# Side-chain swaps in a nanobody against an IDEAL domain-containing protein

A phenylalanine on a β-strand lay at the centre of the site examined here, in an IDEAL domain-containing protein from Bacillaceae. The binder was a 112-residue nanobody, numbered sequentially along its chain rather than by an antibody scheme. All structures and outcomes were model predictions, and none was checked by experiment.

Target sequence: MVTVKLLKPYCIKADIEYVYVLLEERQFTISIHDDVYQFVPEKSREFIINRRTKKIENLDATFAFKKDDIIFYLSMNELINIPDFLIKLYFITKPHMEYKQIENINDDINVIIDELEQQNIKRLIDKALDERNEEAFYDLITLL

Starting nanobody: EVQLVESGGGLVQAGGSLRLSCVASGISVSTATLAWYRQPPGNERDWVATISQAGPAYADSVKGRFTVSRDNAKNTLYLQMNSLEPEDTATYYCWDIFNKIWGQGTLVTVSS

Backbone model:
């Protein structure tokens, strides 16, 4: 089983378009069948997330992982397929995805965006229930 | 079911070359994260190289002499070994990192 054992970024920065999750060596580890591999900043060292689309921008980025003398690389595309990676990334970035620092100018826009996203998630949940797709249902309710 | 089968080992003179093969079933080598390990007689298994979609990595002891590659059409991982030394004598194993599946190994003997 492959899991993210630890994901504690060095820092999180945000501008108007993006959230940048900066990584450090000791605080990002993955577990593969009880073997723990530690991120090393040999190649890429950040995740870049679009605040409007909620999508990862640097899908082609490459991240190095090390245990003892063993090194291997994972692309961002491979990381997002680790079951608990996106959930952990969601929770650490959620406070930075809202447009709170633009509150006097765009408060109504942010509320509308949040409502549309919740309506879309709700529609997908209803579809999973209609199709009796238990896996999809449980995955989707984690997004509420 | 994932299976890995190594072949291509044998006796070779020092300074020579040999190519090992690891034929995979149950996974696609084009997307898998695979490794080569070796176990010298009477010793522990040592890491040799890895390959993933993001590229290869090598142990310091084999850099510049060994090259790992894939043939996606044959679903096969290769280890090209050049400038072989007697210290390279070992049983070589193919390893699927994410499934934790080993092959049966292939013996390489490098004579002086």
């Amino acid at each position: 089983m492959v899991t993210v054992k630890l994901l504690k970024p060095y820092c999180i920065k945000a501008d108007i378009e993006y959230v940048y999750v900066l990584l450090e060596e000791r605080q990002f580890t993955i577990s593969i069948h009880d073997d723990v591999y530690q991120f090393v900043p040999e190649k890429s060292r950040e995740f870049i997330i679009n605040r409007r689309t909620k999508k990862i921008e640097n899908l082609d980025a490459t991240f190095a992982f090390k245990k003892d003398d063993i090194i291997f690389y994972l692309s961002m595309n491979e990381l997002i397929n680790i079951p608990d990676f996106l959930i952990k990334l969601y929770f650490i970035t959620k406070p930075h995805m809202e447009y709170k620092q633009i509150e006097n100018i765009n408060d109504d826009i942010n509320v509308i965006i949040d409502e549309l996203e919740q309506q879309n998630i709700k529609r997908l949940i209803d579809k999973a229930l209609d199709e009796r797709n238990e896996e999809a249902f449980y995955d989707l309710i984690t997004l509420l | 079911e994932v299976q890995l089968v190594e072949s291509g080992g044998g006796l070779v003179q020092a300074g020579g070359s040999l190519r090992l093969s690891c034929v995979a079933s149950g996974i696609s080598v084009s997307t898998a994260t695979l490794a080569w390990y070796r176990q010298p007689p009477g010793n522990e298994r040592d890491w040799v190289a890895t390959i993933s979609q993001a590229g290869p990595a090598y142990a310091d002891s084999v850099k510049g002499r060994f090259t790992v590659s894939r043939d996606n059409a044959k679903n096969t991982l290769y280890l090209q070994m050049n400038s072989l030394e007697p210290e390279d004598t070992a049983t070589y194993y193919c390893w699927d990192i994410f499934n934790k599946i080993w092959g049966q190994g292939t013996l390489v003997t490098v004579s002086s």

That phenylalanine, target F72, initially touched binder T33, T50, I97 and F98. CDR2 hydrogen-bonded to the target backbone on either side of it, while framework residues met target D69 and I70. Every swap was made in the binder, and each variant was compared with the parent sequence, the best design up to that point.

## 1. A57→H/F98→L

A57 in CDR2 rested on target I71 and Y73, while F98 in CDR3 contacted target V2, I32, F72 and L74 and made a backbone hydrogen bond to H33. The calculation strongly disfavored the variant and gave no reliable pose. Histidine may have crowded the strand, or leucine underfilled the hydrophobic patch; the two effects could not be separated.

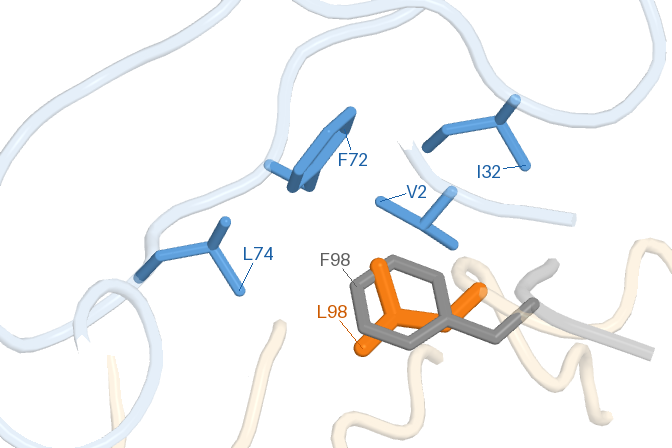
F98→L beside target V2, I32, F72 and L74, with the old side chain gray, the new one orange and target residues blue. The close-ups each come from a single predicted structure, whose polar contacts are dashed; the text follows the consensus of the predictions, so the two can differ.

## 2. A54→D/A57→S

These CDR2 alanines touched target T62 and Y73, and I71 and Y73, respectively. Predicted binding was much weaker, and the binder could not be placed with confidence. Both swaps brought polar groups to a largely nonpolar surface, plausibly shedding water without compensation.

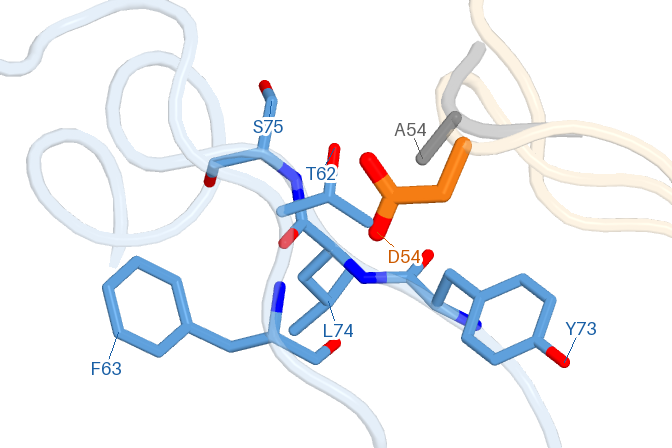
A54→D, overlaid on the parent's pose, near target T62, Y73, L74 and S75.

## 3. K100→R

K100 in CDR3 lay against target H33, hydrogen-bonded to its backbone and formed a salt bridge with target D35. Arginine was heavily disfavored by the calculation, with no dependable pose. Since the charge was preserved, the shape of lysine probably mattered.

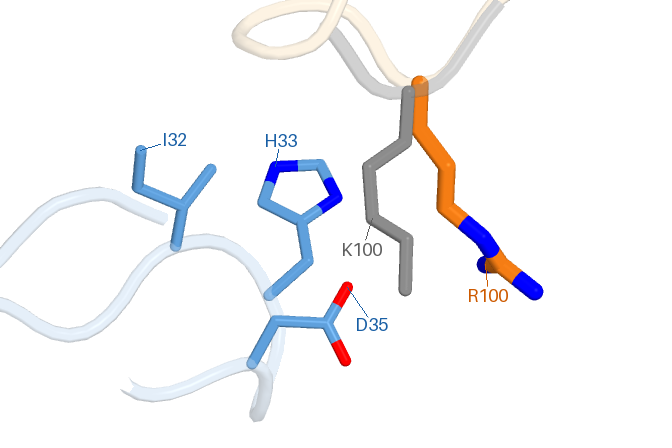
K100→R, overlaid on the parent's pose, near target I32, H33 and D35.

## 4. S52→R/I97→V

S52 in CDR2 hydrogen-bonded to the backbone of target Y73, and I97 in CDR3 contacted target F72. The pair gave far weaker predicted binding and an uncertain placement. Arginine may have been too long to sit beside the strand, although valine also offered F72 less surface.

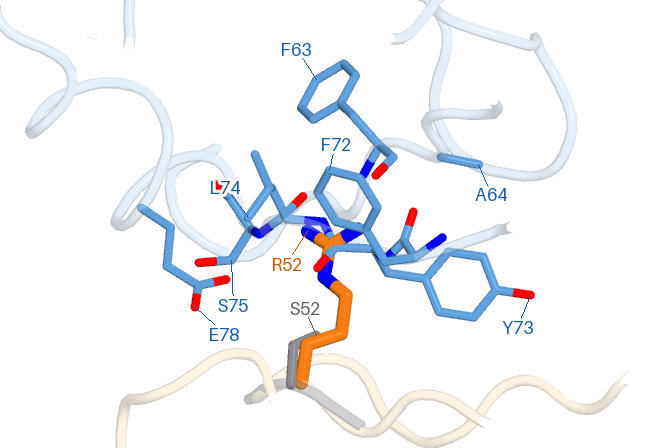
S52→R, overlaid on the parent's pose, near target F72, Y73, L74 and E78.

## 5. P56→I/I97→F

P56 in CDR2 only grazed target Y73, while I97 lay against target F72. This variant was favored by the calculation and became the parent sequence.

I56 still made only marginal contact, but F97 reached target Y37 and I70 as well as F72. Binder A54 gained target S75, whereas K100 lost its hydrogen bond and salt bridge. Broader hydrophobic packing or an altered CDR2 loop could have helped, and this comparison credited neither swap alone.

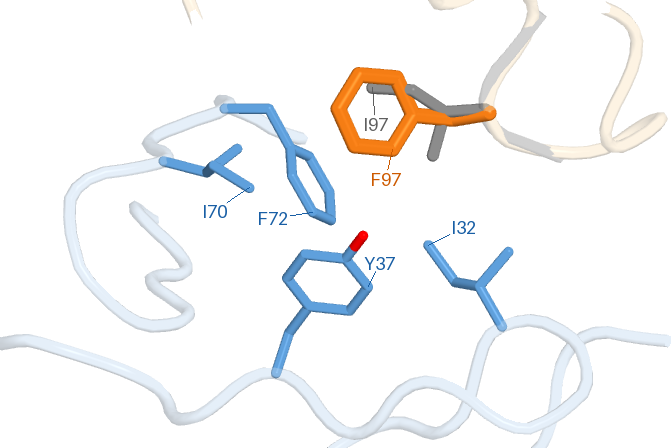
I97→F among target I32, Y37, I70 and F72.

## 6. K100→Y

In the new parent sequence, K100 simply leaned on target H33. With tyrosine, predicted binding fell sharply and no convincing pose emerged. A rigid ring may have suited this loop, with its acidic D34 and D35, less well than a flexible, cationic chain.

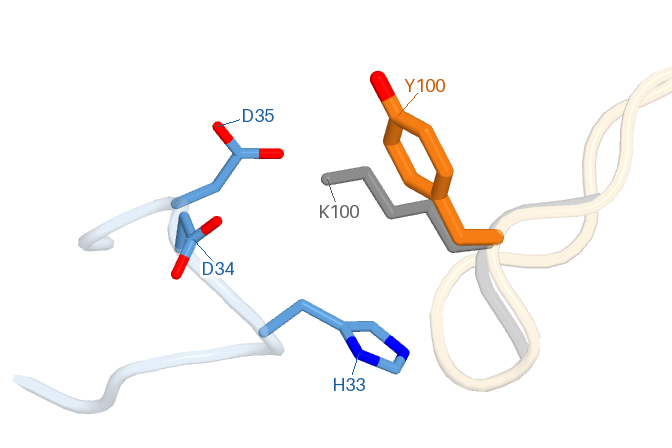
K100→Y, overlaid on the parent's pose, near target H33, D34 and D35.

## 7. T50→R

T50 in CDR2 hydrogen-bonded to the backbone of target I71 and touched F72. The calculation strongly disfavored arginine and left the complex unresolved. The swap removed a short hydroxyl-bearing side chain and probably forced a bulky charge into the middle of the interface.

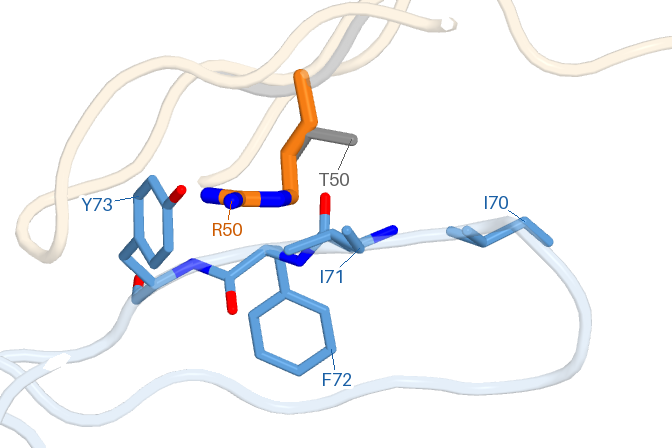
T50→R, overlaid on the parent's pose, near target I70, I71, F72 and Y73.

## 8. G55→F

G55 in CDR2 made only glancing contact with target Y73. Predicted binding became much weaker, without a trustworthy pose. So slight a contact did not explain the loss; the loop may have needed glycine's backbone freedom or lacked room for a ring.

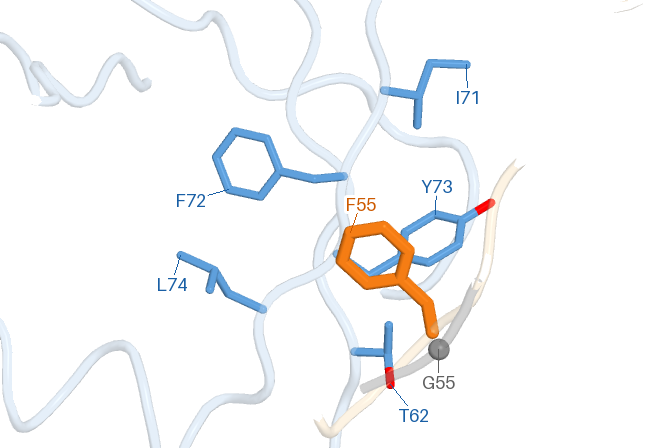
G55→F, overlaid on the parent's pose, near target T62, I71 and Y73.

## 9. S52→A/A57→V

S52 supplied the hydrogen bond to target Y73, and A57 lay on target I71 and Y73. Together the swaps were strongly disfavored by the calculation, and the binder's position was uncertain. Loss of the hydroxyl, crowding by branched valine, or both could have been responsible.

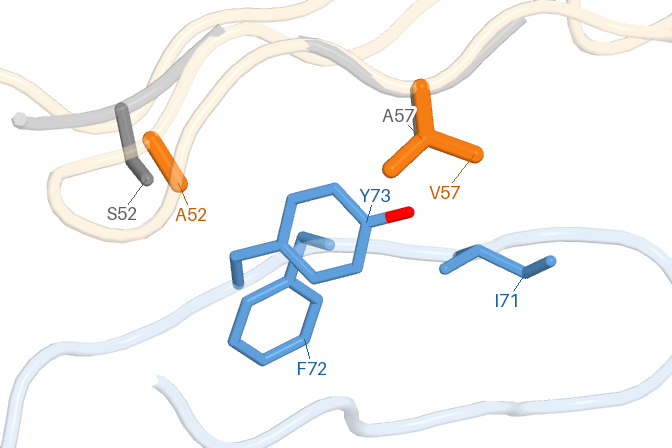
S52→A/A57→V, overlaid on the parent's pose, near target I71, F72 and Y73.

## 10. S52→R

Arginine now replaced S52, the partner of the target Y73 backbone, without an accompanying swap. Far weaker binding was predicted, with no credible pose. This swap alone was therefore damaging, probably through its bulk and the lost hydroxyl, and might have accounted for variant 4.

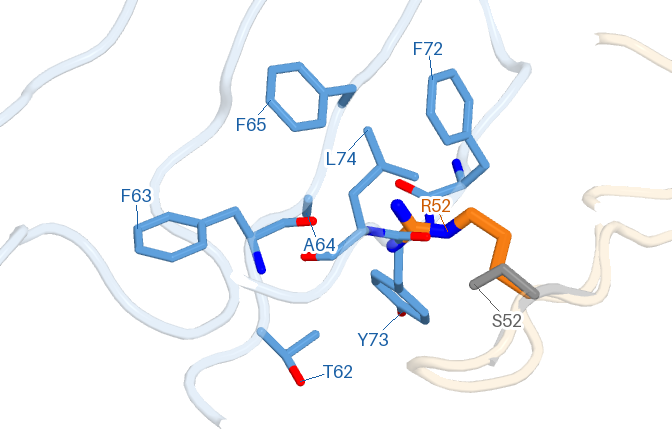
S52→R, overlaid on the parent's pose, near target T62, F72, Y73 and L74.

## 11. A54→N

A54 nestled against target T62, Y73, L74 and S75. Asparagine was heavily disfavored by the calculation and yielded no reliable placement. Like the aspartate in variant 2, it was larger and more polar than alanine, suggesting that this spot suited a small nonpolar group regardless of charge.

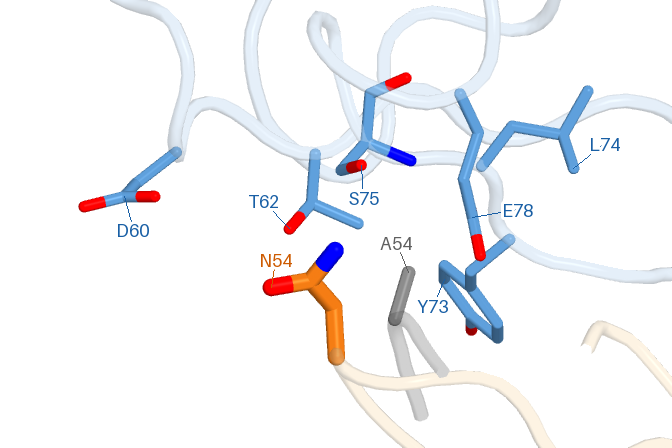
A54→N near target T62, Y73, L74 and S75.

## 12. K100→T

The long side chain of K100, resting on target H33, was exchanged for a short, neutral one. Predicted binding was weaker, though the loss was less severe than with arginine or tyrosine.

T100 still touched H33. Binder F97 gained target I32 and F98 gained target L74, but F98 lost its backbone hydrogen bond to H33. All three replacements were consistent with lysine's slender shape helping to seat CDR3.

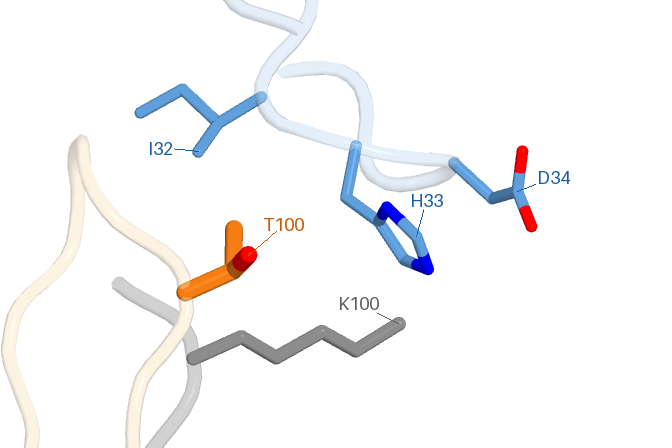
K100→T beside target I32, H33 and D34.

## 13. S52→N/N99→S

S52 bonded to the backbone of target Y73, whereas N99 in CDR3 only brushed target H33. The calculation strongly disfavored this combination and found no dependable pose. Asparagine may have been unable to reproduce serine's short hydrogen-bonding geometry, but a contribution from N99→S could not be excluded.

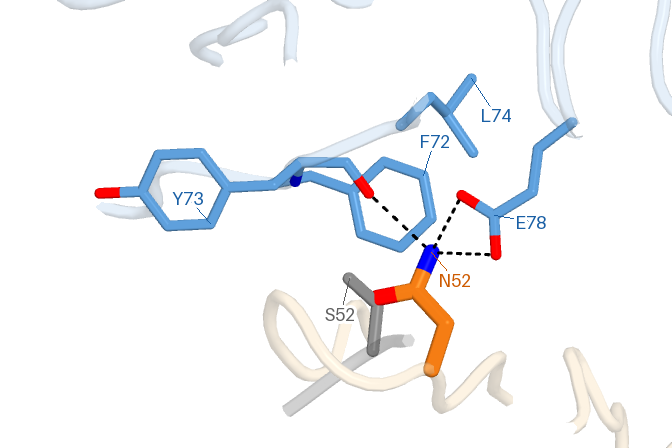
S52→N near target F72, Y73, L74 and E78.

## 14. F97→I

F97, which covered target Y37, I70 and F72, was returned to isoleucine. Predicted binding was stronger, and the variant became the parent sequence, retaining I56.

I97 kept all three contacts. Binder W95 gained target I70, and F98 gained target F72 and L74, suggesting that the smaller residue let its neighbours settle closer. By inference, the gain in variant 5 had come from P56→I.

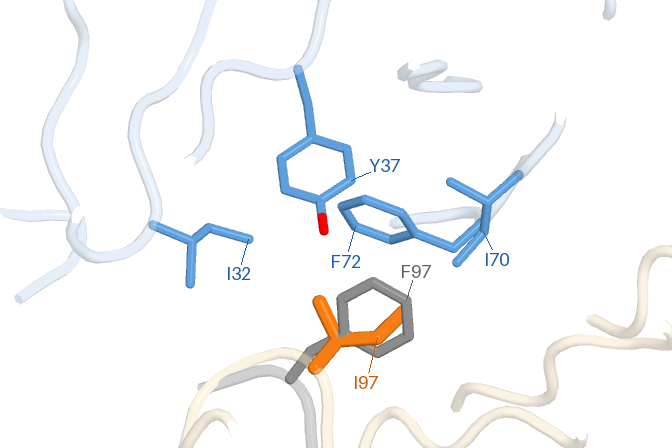
F97→I among target I32, Y37, I70 and F72.

## 15. S52→E

S52, still hydrogen-bonded to the backbone of target Y73, was replaced by glutamate. Predicted binding dropped steeply, and no pose could be trusted. With both charges disfavored here, size and loss of the hydroxyl seemed likelier causes than the sign of the charge.

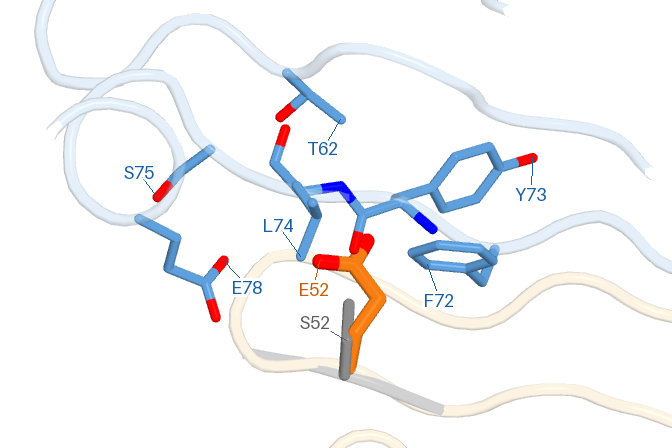
S52→E, overlaid on the parent's pose, near target F72, Y73, L74 and E78.

## The final design and the preferences of the site

Variant 14 was the best design overall.

Final nanobody: EVQLVESGGGLVQAGGSLRLSCVASGISVSTATLAWYRQPPGNERDWVATISQAGIAYADSVKGRFTVSRDNAKNTLYLQMNSLEPEDTATYYCWDIFNKIWGQGTLVTVSS

It differed from the start only by P56→I, yet its predicted binding was far stronger and its interface was modelled with confidence. The marginal contact at position 56 did not explain this; removing proline's backbone constraint may have let CDR2 fit the strand better.

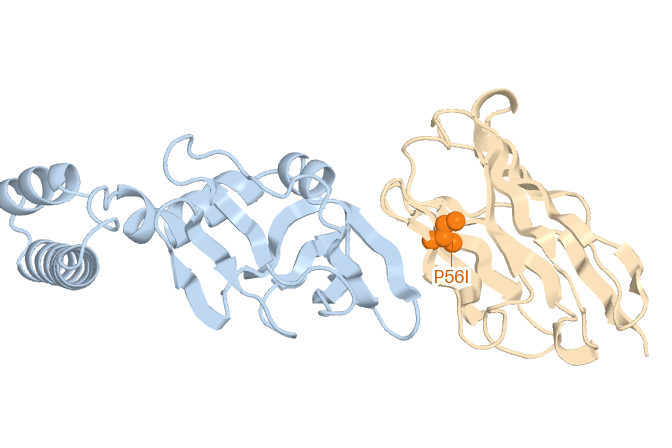
The final complex, with the target pale blue, the binder pale orange and the side chain that differs from the start as orange spheres.

The predictions favored a binder that met the target's I70–S75 strand with compact side chains. Binder T50 and S52 supplied short hydroxyl groups to the backbone of target I71 and Y73, beside small A54 and A57, with glycine at 55 and isoleucine at 56. Hydrophobic packing surrounded target F72: binder I97, preferred to phenylalanine, covered target Y37, I70 and F72, while F98 spanned target V2, I32, F72 and L74. Binder W47, Y37 and W95 contacted target I70, and lysine was preferred at 100, where its salt bridge to target D35 had returned in the final model. The evidence for A57 and F98 came only from paired swaps.

The calculations argued against long, charged side chains at binder positions 50 and 52, larger polar ones at 54, a bulky ring at 55, and replacing K100, even with arginine.